# Minibinder design against a SUKH superfamily protein

The target is a SUKH superfamily protein from Streptomycetaceae, and the sequence used here may be one domain of it.

Target sequence: MTDLSSIAAFLGRPAPVDDADAYEELEGKWGLRLPEDFKDLTLAYGDQSIAGYLTIFGPELYRDGHPESMREALERSRWIPHPILPSAGGMLHWGHTPYSDQLFLVPRPDGRWTVSAWVLTHAEWIDYELTCVEWLRAALAEEVAAEWLPAWEGNFDLD

The site is mostly loops, flanked by a helix and short stretches of strand. It spans three segments of the target: Ala73 to Trp79, Pro98 to Ser100, and Trp118 to Ala123.

The binder has 71 residues in three helices and starts without a reliably predicted binding mode.

Starting binder: SEEEEEKEEEIKKLLRKIVKVFKKLEGKKSEEVWNKMFAAFLALLNSDMSDEEIIKELRKILEPLEKLYEQ

A model of the two together, with the target as the first chain:
């Protein structure tokens, strides 16, 4: 069970959602298991935008085909260095901003999934070497990604 | 090659300029400005375009954004 207390300190407690099988169909379709910390995080806080700016995908957006609608264009971009799930060995596309910065989780040989971003606003691929929970906490605390995410100024509203 | 590297650097420079101008237009944002940002995104993601074609598209996007900023 993933400890989300560090996220809750910024975003508040999520509304209770009892959907333990939320990703089961997607995992079956893709033929792999998604990271448990990602599933726990996005069940709690996904399918929403933080401060109207950072959208984190959750089960609803994946079921609606939102990340899939972008996959081929992103995969064929010369700036994106890895395939994107469900492509074999691909990374997970899990968020974006209104300026088309893109968040990914990249599977590593040691079994961890770490955050990378294509930051369109700086024309830059950035590897953070953090899990999704570690990265999100750090981003909300302005310890990472401050050059392309807003100064939150205490606004962590979810919508 | 050095020519390919120069074109890649120019693309990155144009993108940064477009985004910088767009962010400075906080009170002047409109559907047209959003569409220009989206077009820049699509130009970058379109692997079939040559670097020269991408540069031309980005310059076409940047010019009107700079005019909006000056107003």

All structures and binding effects here are computed and would need testing in the laboratory. Each mutant is made from the best design so far and compared with it. Substitutions are always in the binder.

## 1. Leu45→Ile + Asp48→Glu

Predicted binding is improved, and both substitutions are kept. The binder now has a defined pose, with Ile45 in helix 2 resting against target Ala73 and Ser77. Glu48, in the following loop, makes no lasting contact. The branched isoleucine may fit these small residues well, but the two effects cannot be separated.

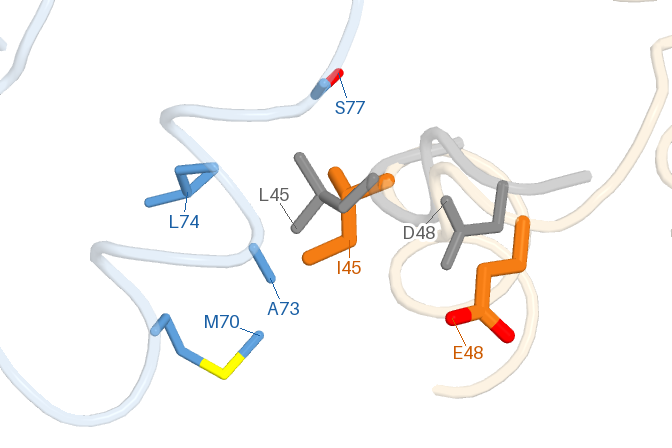
Leu45→Ile + Asp48→Glu near target Met70, Ala73, Leu74 and Ser77, with old side chains gray, new ones orange and target residues blue. Each close-up shows one of several predicted models, with close polar atoms joined by dashes; only those that persist from model to model count as bonds in the text.

## 2. Leu15→Trp + Phe22→Pro

This mutant ranks lower and is dropped. In helix 1, Leu15 had met target Leu120 and Phe22 had met target Tyr99; now the binder cannot be placed reliably. Proline tends to break helices and tryptophan needs much more room than leucine, so either could be responsible.

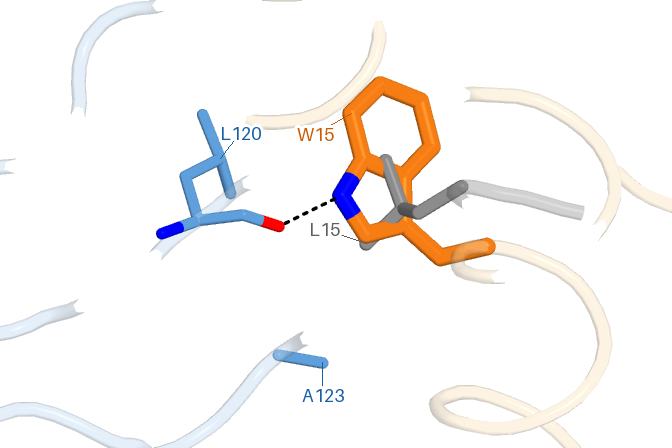
Leu15→Trp beside target Leu120 and Ala123.

## 3. Glu8→Ile

The substitution improves predicted binding and is carried forward. Glu8, early in helix 1, lay against target Trp79, whereas Ile8 only grazes target Arg78. Removing a charge beside the aromatic ring may help, though the contacts alone do not explain the gain.

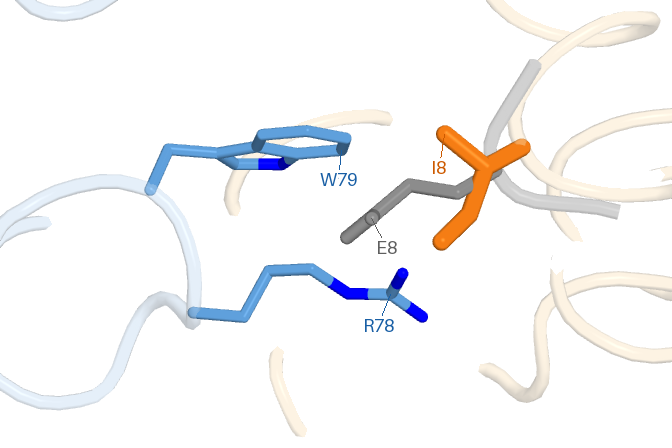
Glu8→Ile beside target Arg78 and Trp79.

## 4. Lys12→Leu + Trp34→Tyr

The pair ranks higher and becomes the best design so far. Leu12 in helix 1 touches target Ala123, as the lysine did, and Tyr34 in helix 2 takes over the tryptophan's contact with target Pro98. With the same partners on both sides, the source of the gain is unclear.

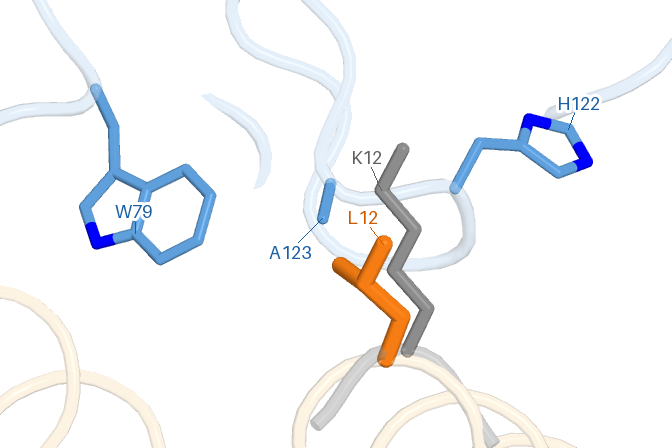
Lys12→Leu near target Trp79, His122 and Ala123.

## 5. Leu15→Met

Predicted binding is improved, so Met15 stays. Where leucine met target Leu120, methionine reaches target Trp79, Trp118 and Ala123. Its flexible, sulfur-containing chain generally sits well against aromatic rings, which may explain the gain.

The pose shifts too. Binder Ile11, Arg16 and Val19 pick up target Trp79, His122 and Leu120, respectively. Binder Phe22 and Met37 leave target Tyr99, and binder Tyr34 leaves target Pro98.

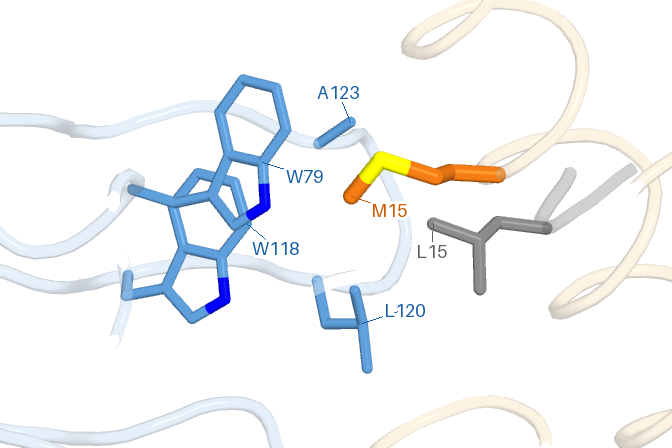
Leu15→Met among target Trp79, Trp118, Leu120 and Ala123.

## 6. Leu12→Lys

Restoring the original lysine ranks higher, and it is retained. Both side chains contact target Trp79 and Ala123. Lysine may supply similar packing through its carbon chain while its charged tip stays in water. Leu12 was accepted alongside another substitution and in a different pose, so its own value was never established.

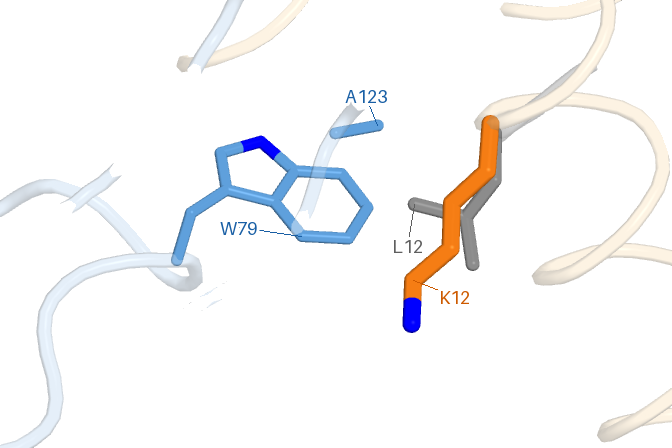
Leu12→Lys beside target Trp79 and Ala123.

## 7. Val19→Leu + Ser47→Ala

Predicted binding is sharply reduced, and neither substitution is kept. Val19 in helix 1 sat against target Leu120 and Thr121; leucine keeps Thr121 but trades Leu120 for Tyr99. In the loop, Ala47 touches target Arg76, where serine had no regular partner.

The binder moves, and its Phe41 gains target Met70 and Leu74. However, binder Lys12 and Met15 lose target Trp79, and Met15 also loses target Trp118. Leaving these tryptophans probably costs more than the new contacts return.

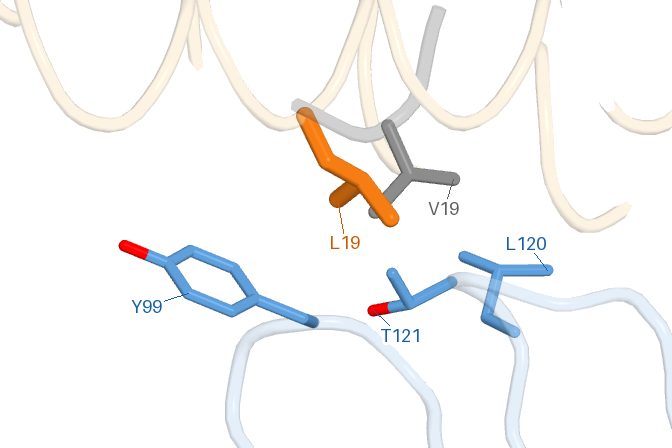
Val19→Leu near target Tyr99, Leu120 and Thr121.

## 8. Phe41→Gln

This mutant ranks far lower and is discarded. Phe41 in helix 2 only brushed target Leu120, while glutamine packs against target Ser100 and hydrogen-bonds to it. Yet the pose shifts, again pulling binder Lys12 and Met15 off the target's tryptophans. The phenylalanine may support the binding arrangement despite making little direct contact.

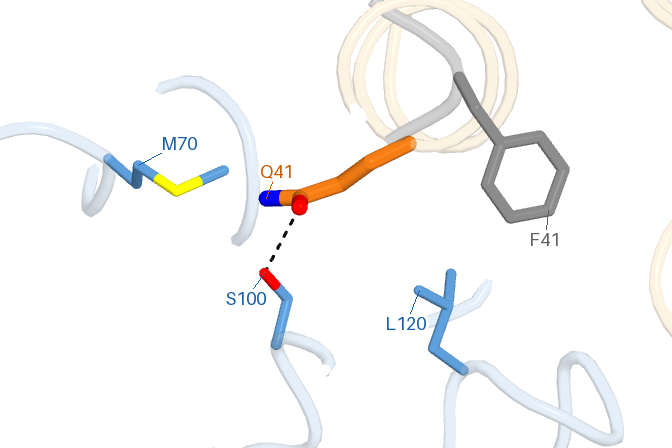
Phe41→Gln near target Met70, Ser100 and Leu120, with the old binder laid onto the new pose.

## 9. Arg16→Ile + Phe41→Leu

Together these greatly reduce predicted binding, so both are set aside. Ile16 preserves the arginine's contact with target His122, but Leu41 has no consistent target partner. Binder Lys23 loses its hydrogen bond to target Thr121, and binder Phe38 comes away from target Ser100. Hydrophobicity alone may be insufficient at position 41, although Ile16 could share the blame.

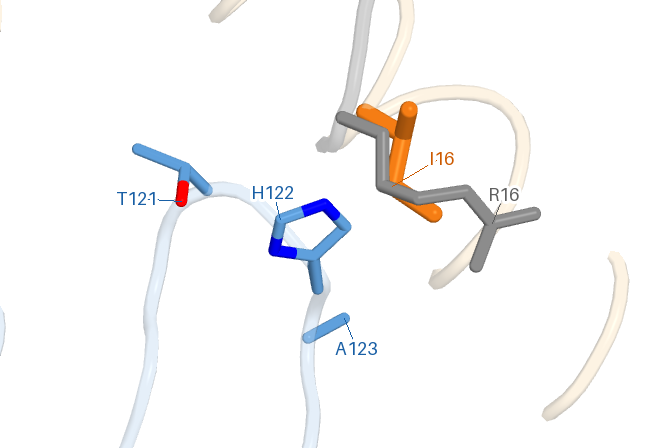
Arg16→Ile near target Thr121, His122 and Ala123.

## 10. Val19→Leu

On its own, Leu19 ranks lower, and valine stays. Leucine touches the same target residues, Leu120 and Thr121, but the hydrogen bond from binder Lys23 to Thr121 disappears. The longer side chain may hold the next helical turn slightly too far from the target's loop.

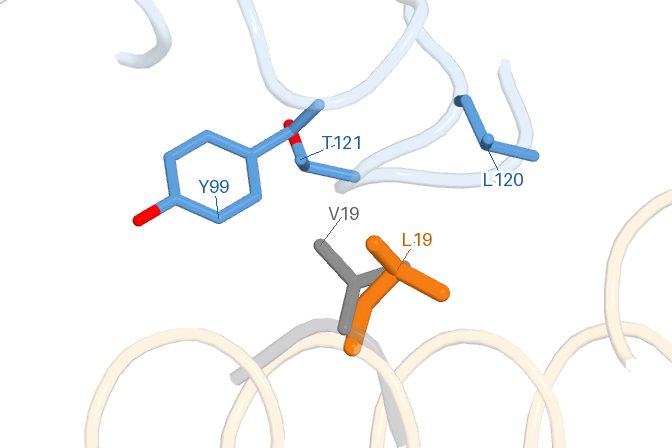
Val19→Leu beside target Tyr99, Leu120 and Thr121.

## 11. Ala40→Val + Arg59→Lys

Predicted binding is reduced, and the pair is not adopted. Neither position 40 in helix 2 nor position 59 in helix 3 holds a target contact before or after. Even so, the pose shifts: binder Met15 returns to target Leu120, and it and binder Lys12 leave the target's tryptophans. The effect is presumably indirect, perhaps through the packing of the binder's own helices.

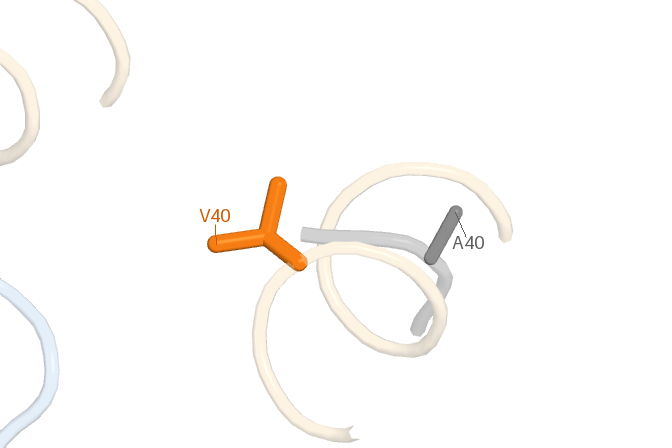
Ala40→Val, with the old binder laid onto the new pose and no target residue close enough to draw.

## 12. Phe38→His + Phe41→Gln

The mutant ranks much lower and is dropped. Phe38 had lain against target Tyr99 and Ser100, with Phe41 at the edge of target Leu120. With both rings replaced by more polar groups, no dependable pose emerges. Gln41 was already damaging alone, so the cost of His38 is uncertain.

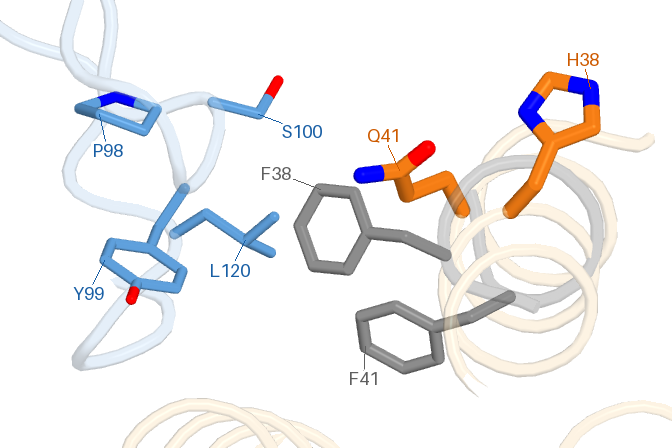
Phe38→His + Phe41→Gln near target Pro98, Tyr99, Ser100 and Leu120, with the mutant laid onto the earlier design's pose.

## 13. Val19→Leu + Leu44→Ser

Predicted binding falls steeply, leaving the best design so far in place. Val19 had contacted target Leu120 and Thr121, while Leu44 in helix 2 had no stable partner on the target. The mutant has no well-defined pose. Since Leu19 alone was less harmful, Ser44 probably adds to the loss, possibly by loosening the binder's core.

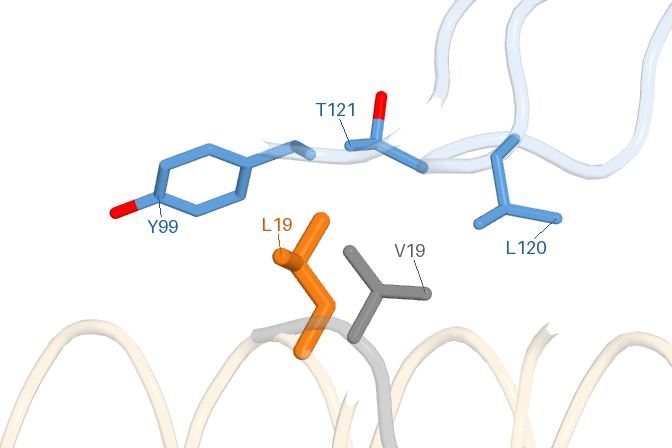
Val19→Leu near target Tyr99, Leu120 and Thr121.

## 14. Asp51→Ser + Ile54→Met

This pair in helix 3 improves predicted binding and is carried forward. Asp51 formed a salt bridge with target Arg78, which Ser51 replaces with a hydrogen bond. Met54 packs against the same arginine, which isoleucine scarcely reached. The backbone of binder Met49 also gains a hydrogen bond to Arg78, and binder Ile45 gains target Leu120. Surrounding the arginine may be worth more than pairing its charge, though neither substitution is tested alone.

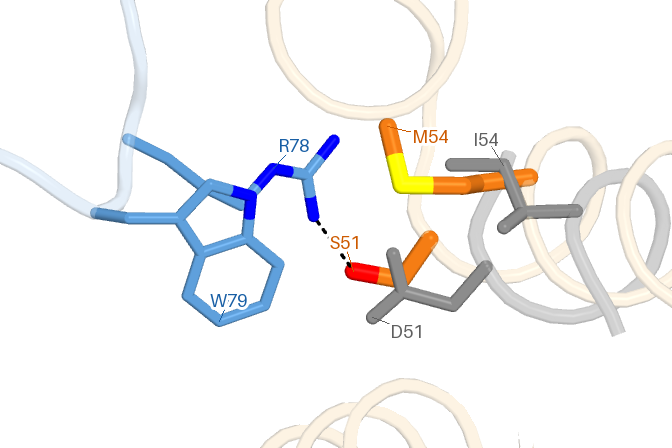
Asp51→Ser + Ile54→Met beside target Arg78 and Trp79.

## 15. Val19→Phe + Glu52→Lys

These substitutions rank far lower and are not kept. Phe19 retains target Thr121 but exchanges target Leu120 for Tyr99. Binder Lys23 loses both its packing against Tyr99 and its hydrogen bond to Thr121. This again suggests crowding at position 19, although the charge reversal at position 52 in helix 3, which has no regular target contact, may contribute.

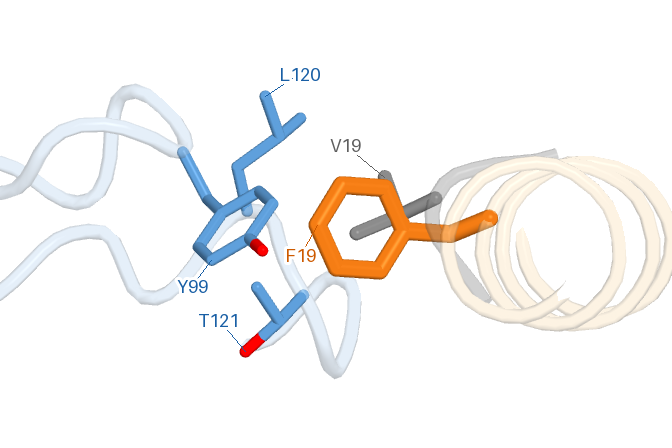
Val19→Phe near target Tyr99, Leu120 and Thr121.

## 16. Phe41→Tyr + Glu48→Asn

Predicted binding is strongly reduced, and the pair is discarded. Tyr41 skims target Leu120 just as phenylalanine did. Glu48 had by now settled against target Arg76, a contact that the shorter, neutral asparagine does not maintain. Binder Ile8, Val19 and Lys23 also lose their contacts with target Trp79 and Leu120 and the hydrogen bond to Thr121, respectively. Either the added hydroxyl or the lost acid could be the cause.

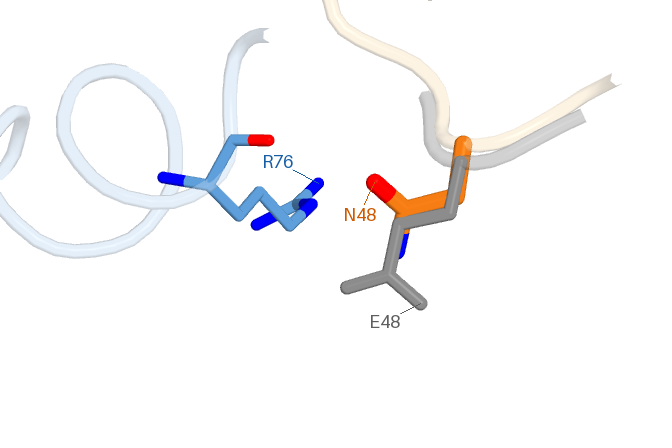
Glu48→Asn beside target Arg76.

## Final design

Mutant 14 is the best overall, ranking far above the start with a confidently predicted interface. It carries Glu8→Ile + Leu15→Met + Trp34→Tyr + Leu45→Ile + Asp48→Glu + Asp51→Ser + Ile54→Met.

Final binder: SEEEEEKIEEIKKLMRKIVKVFKKLEGKKSEEVYNKMFAAFLALINSEMSSEEMIKELRKILEPLEKLYEQ

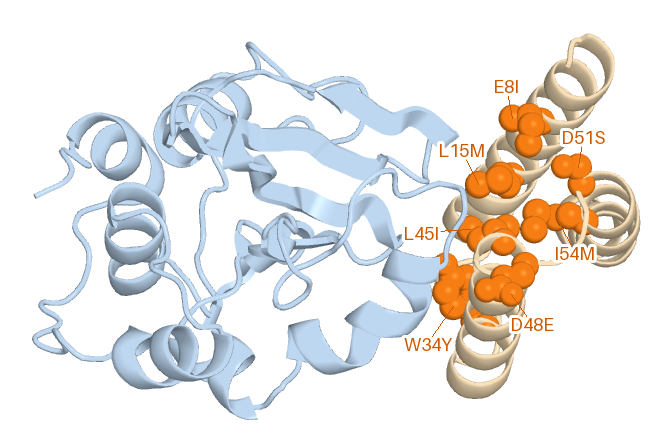
The final complex, with the target pale blue, the binder pale orange and side chains that differ from the start as orange spheres.

## What the target wants from a binder

The predictions favor covering target Trp79 with binder Ile8, Ile11, Lys12 and Met15, with the flexible methionine also reaching target Trp118 and Ala123. Further along helix 1, Arg16 meets target His122, and a compact valine at position 19 fits against target Leu120 and Thr121. Binder Lys23 hydrogen-bonds to Thr121, and binder Glu26 to target Tyr99.

In helix 2, the favored design keeps Phe38 against target Tyr99 and Ser100, Leu42 against Ser100, Ile45 against target Leu120, and polar Asn46 bonded to target Ser77. Beyond it, Glu48 lies against target Arg76, while the Met49 backbone, a small polar Ser51 and a long nonpolar Met54 surround target Arg78.

The predictions disfavor larger residues at position 19 and shifts that pull Met15 off the target's tryptophans. Every mutant replacing Phe41 ranks far lower, though only glutamine is tested alone. Proline within helix 1 and changes at positions 40 and 44 also warrant caution, on evidence from paired substitutions only.